The binder covers a mostly greasy patch on the target, built from strand and helix side by side, with polar and charged residues around its rim. The target is a PARP-type domain-containing protein from a Candidatus Rokubacteria bacterium, and the chain shown may be only one domain of it. The binder is a minibinder of 93 residues. Structures and binding effects alike are computed here, not measured.

Target sequence: MNTQEALRRLIRRKLSDGRLPSDRIPTVWGTPSDGEKCDACDSILAKDQLLMEGTSLAGGRPVQFHVTCFQIWDEERRVLDGEAHRSSS

Starting binder sequence: NLDKYGLPDTTVILTNDKKPNKYAEIHEFIFESKKDGETYYGAIAYLYDSKKPLSKGNGHIVDVVEKIIKSKEEYIDFSSDFKKEIYEKYLKN

The predicted pose of the binder on its target:
């Protein structure tokens, strides 16, 4: 399936252009969704689906995710950090 | 602890306003086994219910659920499924 890879590419683009934060989110709150939009995939979460929400260390407004979108975002932002370290040395 | 192994140290708190006495606290961790030198990925959930009597030494913890896997390739699905499972079984209903 290419769905997760397509989502990963979208998240990477949003990290690159600043639509998603690149700093870690130290505490994430998981609650039942009531029609929120996922900031990663732009789709509306289904009622009572698990919503992941938190604010990155950079601050600003909270970011909201599907569970899987959150996990992919967290991995991709860390990959970008690792690439920056290799490039700068 | 997880941050020093290259994964984020994130605490996940699961709540539901319709069940104000219950919550779950989830942590993820990585360790290298001394038995085989391989890296393992784990998640642990502490389940709380304030309507239950206090447990000596544990407060209102009613259960602890832990899972461990070996595959980095499966980590995203493992991590997501663990949280969904705790949510579905303990918070949603």

On the target, one strand supplies V28, W29 and G30, a second supplies L50 and M52, and a helical stretch supplies V67, F70, Q71 and E75. The binder meets them with two elements. Its first strand, T10 to T15, lies along the target's V28 strand. Contacts alternate along it: T11, I13 and T15 share backbone hydrogen bonds with the target, while V12 and L14 point side chains at the target's M52 and L50. The binder's helix adds I76, S79, K83, K84 and Y87, which reach the target's helix and its second strand. Each mutant below is compared with the template, the best design so far.

The first mutant carries T15V, at the end of the binder's pairing strand. It ranks far worse than the template, which stays unchanged. In the template, T15 rests against the target's W29 and shares backbone hydrogen bonds with the target's G30. The mutant gives no reliable predicted pose, so its new contacts cannot be read. Valine is close to threonine in size but lacks the hydroxyl, so lost polarity may matter, though no listed contact proves it.

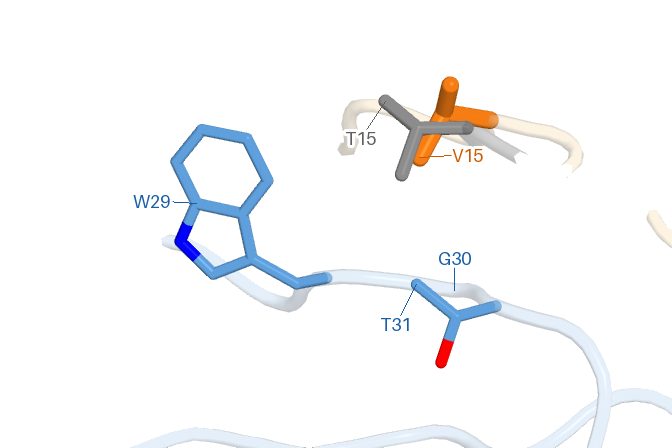
Close-up of T15V laid onto the template's pose, with the old side chain in gray, the new one in orange and the target's W29, G30 and T31 in blue. Only one of the repeated predictions is pictured each time, with dashes for its possible hydrogen bonds; only those that persist from model to model count as bonds in the text.

L14N is a mutation on the same strand, one residue earlier. It is predicted to be very harmful, and the template is kept. L14 is a greasy side chain sitting against the target's G30 and L50. With asparagine, the model no longer settles on a trustworthy pose. A likely reason is polarity: an amide is a poor partner for a leucine.

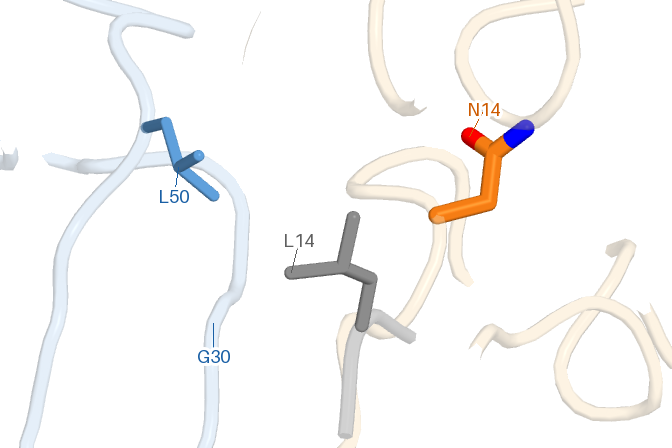
Close-up of L14N laid onto the template's pose, with the target's G30 and L50.

The V12A mutant trims a side chain in the middle of the strand. The predicted effect is strongly negative, so V12 stays in the template. There, V12 lies against the target's M52. Alanine is still nonpolar but much smaller, and the placement of the mutant on the target becomes uncertain. The inference is that this spot needs bulk as well as greasiness.

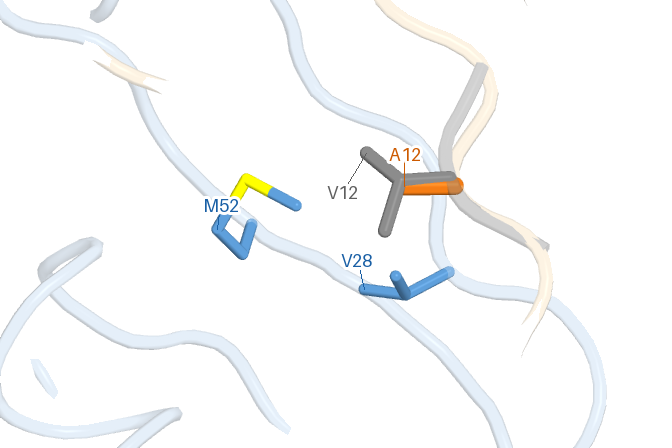
Close-up of V12A, with the target's V28 and M52.

I13A shortens the neighbor of V12. This mutant is expected to be a weaker binder, by a plain margin, and the template does not change. I13 shares backbone hydrogen bonds with the target's V28 and G30 and sets its side chain against the target's W29. A13 keeps every one of these contacts in the model. What differs is size: alanine probably covers less of the tryptophan.

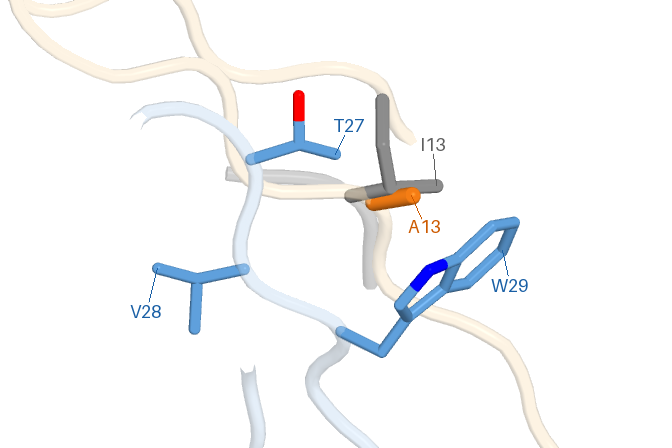
Close-up of I13A, with the target's T27, V28 and W29.

T10L exchanges a small polar residue at the start of the strand for a large greasy one. It is predicted to improve binding by a large margin, and L10 enters the template. The old T10 makes a side-chain hydrogen bond to the backbone of the target's I25 and touches the target's V28. L10 gives up that hydrogen bond, keeps V28 and gains the target's F70. Elsewhere, the binder's I76 loses its contact with the target's I72. The gain fits a greasy side chain meeting a greasy pair, which here seems to outweigh one hydrogen bond.

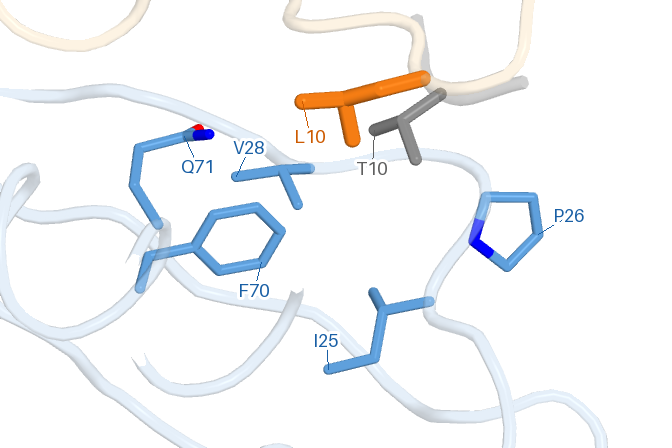
Close-up of T10L, with the target's I25, P26, V28, F70 and Q71.

L10A returns to the same position with a side chain that is nonpolar but small. It ranks worse than the template, which keeps L10. The firm contacts of leucine with the target's V28 and F70 fade to faint touches. Two contacts appear nearby, a backbone hydrogen bond from the binder's L7 to the target's R78 and packing of the binder's D9 on the target's R24, while the binder's K92 loses the target's D48. Size again looks like the simplest explanation: alanine is too short to fill the space leucine fills.

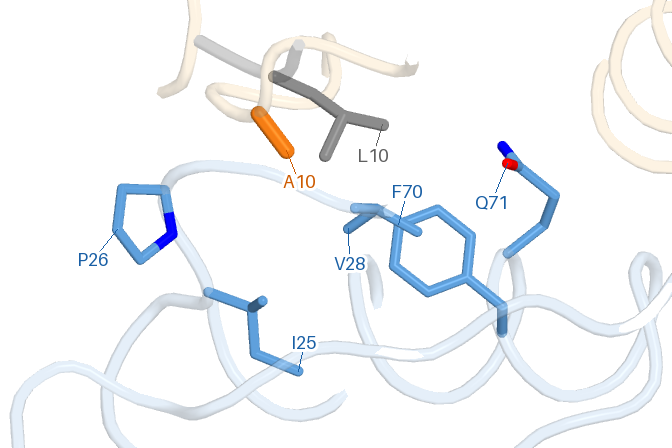
Close-up of L10A, with the target's I25, P26, V28, F70 and Q71.

L14Q tests another amide at position 14, longer than asparagine. The mutant is expected to be a much weaker binder, and L14 remains. Once more the template's leucine sits on the target's G30 and L50, and once more the mutant has no dependable predicted pose. Since glutamine is about as long as leucine, polarity is a better guess than length for the trouble here.

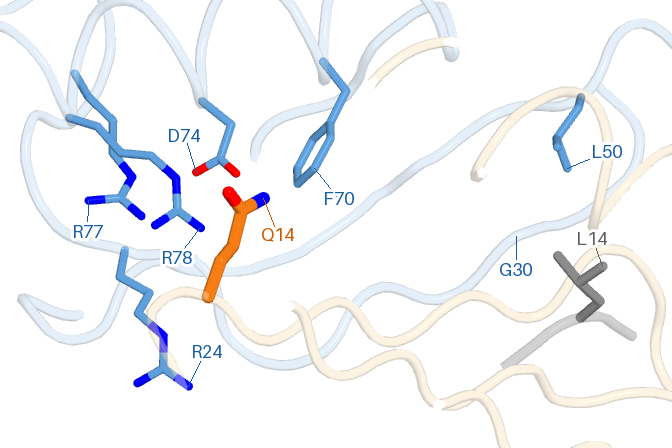
Close-up of L14Q laid onto the template's pose, with the target's R24, G30, L50, F70, D74, R77 and R78.

I13V takes away a single carbon from the isoleucine that faces the target's W29. It is predicted to impair binding severely, and the template holds. V13 keeps the backbone hydrogen bonds to the target's V28 and G30 and still rests on W29. Farther off, the binder's N16 loses the target's P32 and Y87 loses the target's Q49, while T15 gains a side-chain hydrogen bond to the backbone of G30. A smaller side chain may be part of the story, but the contacts don't explain why valine fares so badly when it is larger than alanine.

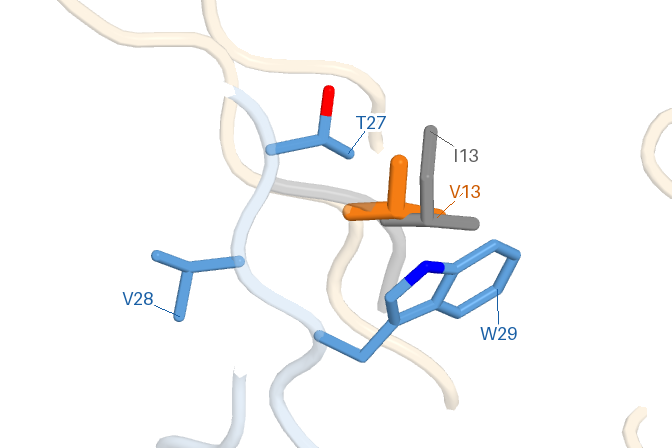
Close-up of I13V, with the target's T27, V28 and W29.

K83M moves to the binder's helix and replaces a charged chain with a greasy one of similar length. The mutant ranks far worse, and K83 stays in the template. K83 lies along the target's M52 and V67, two nonpolar residues that might seem to welcome methionine. Yet the model finds no pose it can trust. Loss of the positive charge is the obvious chemical change, but the template's contacts don't show why it would matter so much.

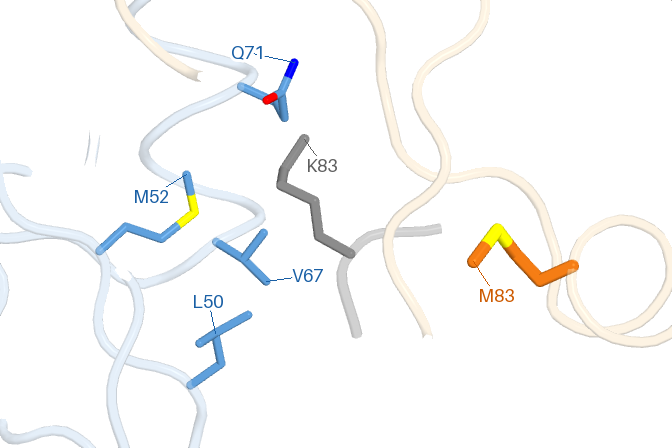
Close-up of K83M laid onto the template's pose, with the target's L50, M52, V67 and Q71.

V12E puts a negative charge in the middle of the pairing strand. The predicted effect is strongly negative, and the template keeps its valine. In the current template, V12 packs against the target's V28. Glutamate leaves the binder without a credible predicted placement, plausibly because a charge is costly to bury against greasy neighbors.

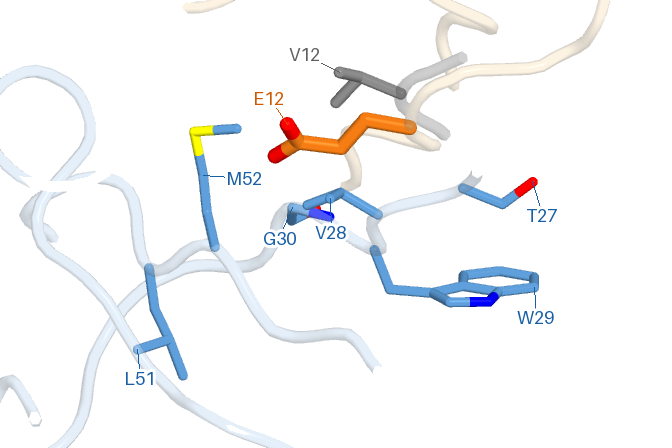
Close-up of V12E laid onto the template's pose, with the target's T27, V28, W29, G30, L51 and M52.

K84R swaps one positively charged residue for another on the helix. It is predicted to be harmless, with no real change in rank, and K84 is retained. The lysine packs on the target's V67; the arginine instead forms a hydrogen bond to the target's T68. The binder's I76 also touches the target's I72 in this mutant. Both side chains are long and positive, so one contact may simply stand in for the other.

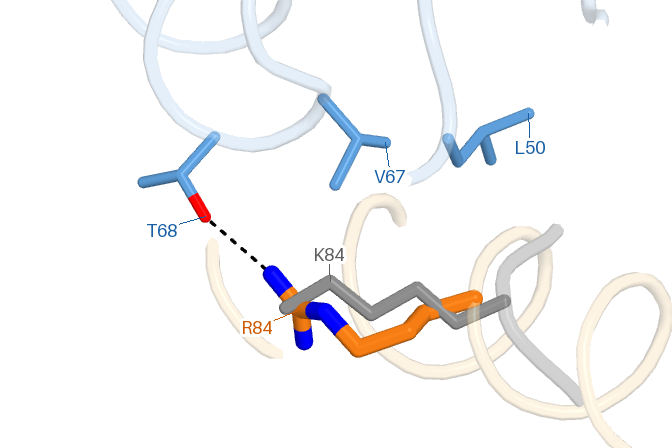
Close-up of K84R, with the target's L50, V67 and T68.

Y87H replaces a large aromatic residue near the end of the helix with a smaller, more polar ring. This mutant is expected to be a far weaker binder, so the template still carries Y87. The tyrosine packs on the target's P32, Q49 and L50, and its side chain hydrogen-bonds to the backbone of the target's D48. H87 keeps P32 and L50 but loses Q49 and the hydrogen bond, and the binder's K92 drops its contact with D48. The smaller ring probably cannot cover the same surface and reach D48 as well.

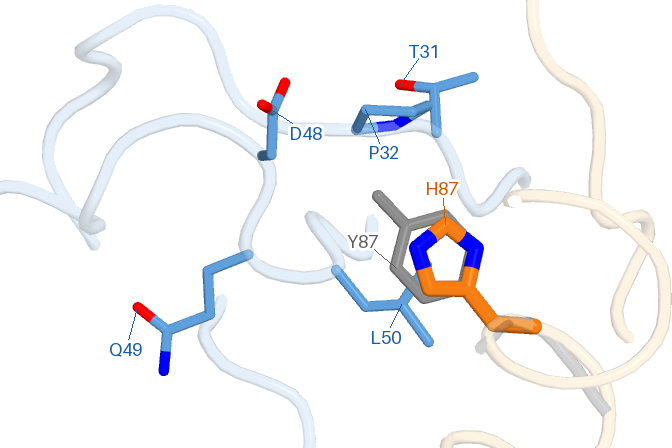
Close-up of Y87H, with the target's T31, P32, D48, Q49 and L50.

T11P introduces proline into the paired strand. It is predicted to be very harmful, and T11 stays. In the template, T11 shares backbone hydrogen bonds with the target's P26 and V28. The mutant's pose cannot be relied on. Proline lacks the backbone N–H of other residues and generally suits paired strands badly, which is a likely reason.

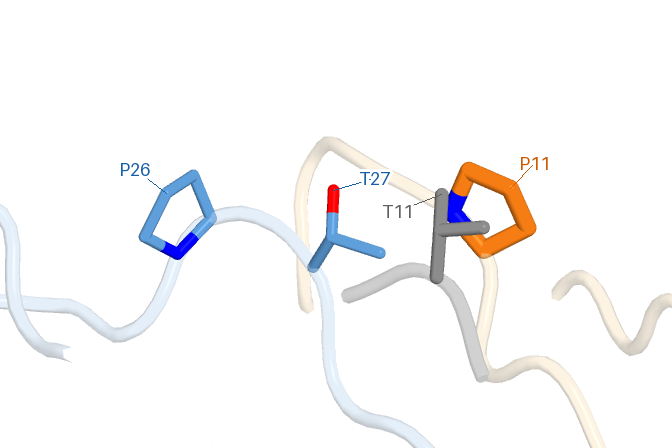
Close-up of T11P, with the target's P26 and T27.

A43I enlarges a residue on the binder's third strand, away from the interface. The mutant ranks better than the template, by a plain margin, and I43 is carried forward together with L10. Neither A43 nor I43 has a steady contact with the target. The one listed change is at the binder's Y87, which now also packs on the target's D48. The larger greasy side chain may help the binder's own fold, but the contacts can't confirm that.

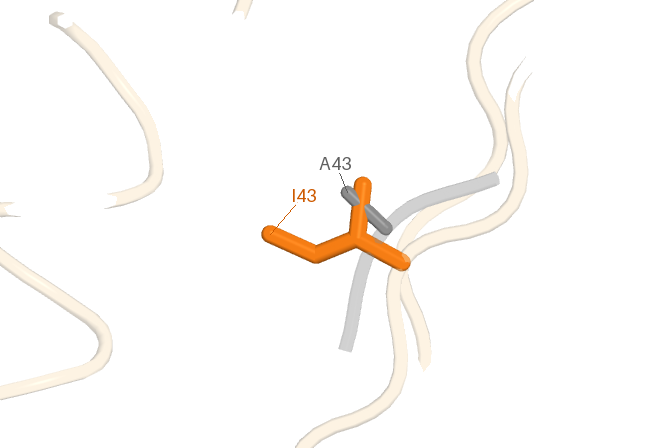
Close-up of A43I, where no target residue is close enough to be drawn.

T11S keeps a hydroxyl at position 11 and removes a methyl group. The predicted effect is neutral: the mutant ranks about level with the template, which keeps T11. Both residues share the same backbone hydrogen bonds with the target's P26 and V28. The interface seems to draw on the backbone here, and the lost methyl matters little.

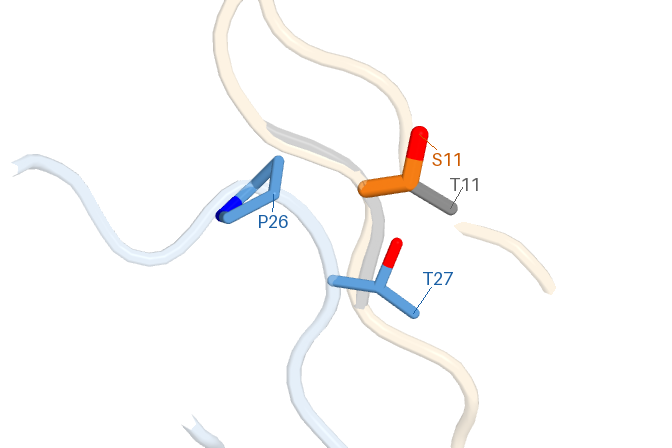
Close-up of T11S, with the target's P26 and T27.

I13P places proline where the isoleucine pairs with the target and covers its W29. It is predicted to impair binding by a large margin, and the template is unchanged. The model puts the binder in a different pose, in which P13 has no steady contact with the target. The backbone hydrogen bonds to the target's V28 and G30 are gone, along with the packing on W29. As at position 11, proline's poor fit to strand pairing is the likely cause.

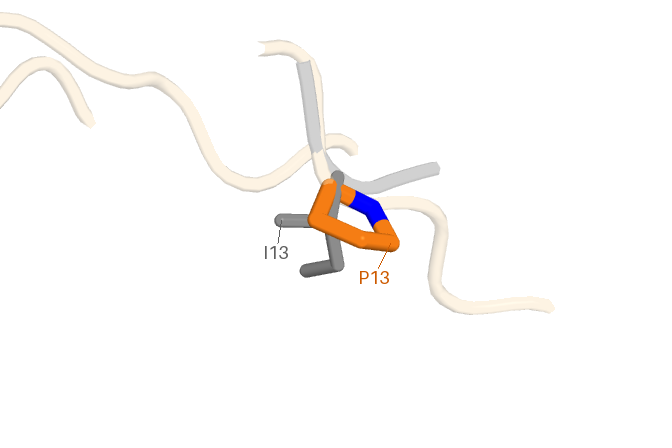
Close-up of I13P, with the old binder laid onto the new pose and no target residue close enough to be drawn.

The best design overall is the template that carries T10L and A43I. It ranks far better than the starting design, and its predicted interface is confident.

Final binder sequence: NLDKYGLPDLTVILTNDKKPNKYAEIHEFIFESKKDGETYYGIIAYLYDSKKPLSKGNGHIVDVVEKIIKSKEEYIDFSSDFKKEIYEKYLKN

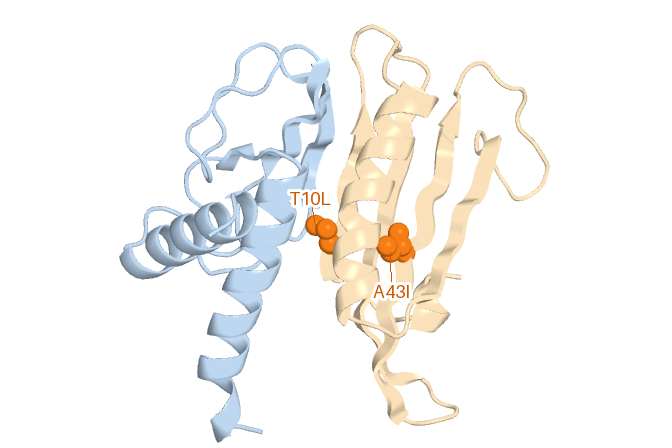
The whole final complex, with the target in pale blue, the binder in pale orange and the side chains that differ from the start as orange spheres.

What does this target want from a binder? The predictions favor a strand that pairs with the target's P26, V28 and G30 through its backbone, and they disfavor proline at the two pairing positions where it is tried, 11 and 13. On the side of that strand facing the target's V28, L50, M52 and F70, they favor greasy side chains with some bulk: leucine at 10, valine at 12 and leucine at 14. Alanine ranks worse at 10 and 12, amides fail at 14, and a negative charge fails at 12. At 13, facing the target's W29, isoleucine outranks alanine, valine and proline, though size alone doesn't account for the order. At 15, threonine is preferred to valine for reasons the contacts leave open.

On the helix, the predictions favor tyrosine at 87, where it combines packing on the target's P32 and L50 with a hydrogen bond to the backbone of D48. They favor lysine over methionine at 83, so a greasy neighborhood alone is no reason to remove a charge. Position 84 accepts lysine or arginine, and position 11 accepts threonine or serine. The gain at 43 suggests that residues away from the interface deserve attention too, although one mutant without a contact to explain it is thin evidence. The binder's N16, I76 and S79 also touch the target but are never mutated, so their importance stays an open question, as does whether any of these designs binds in reality.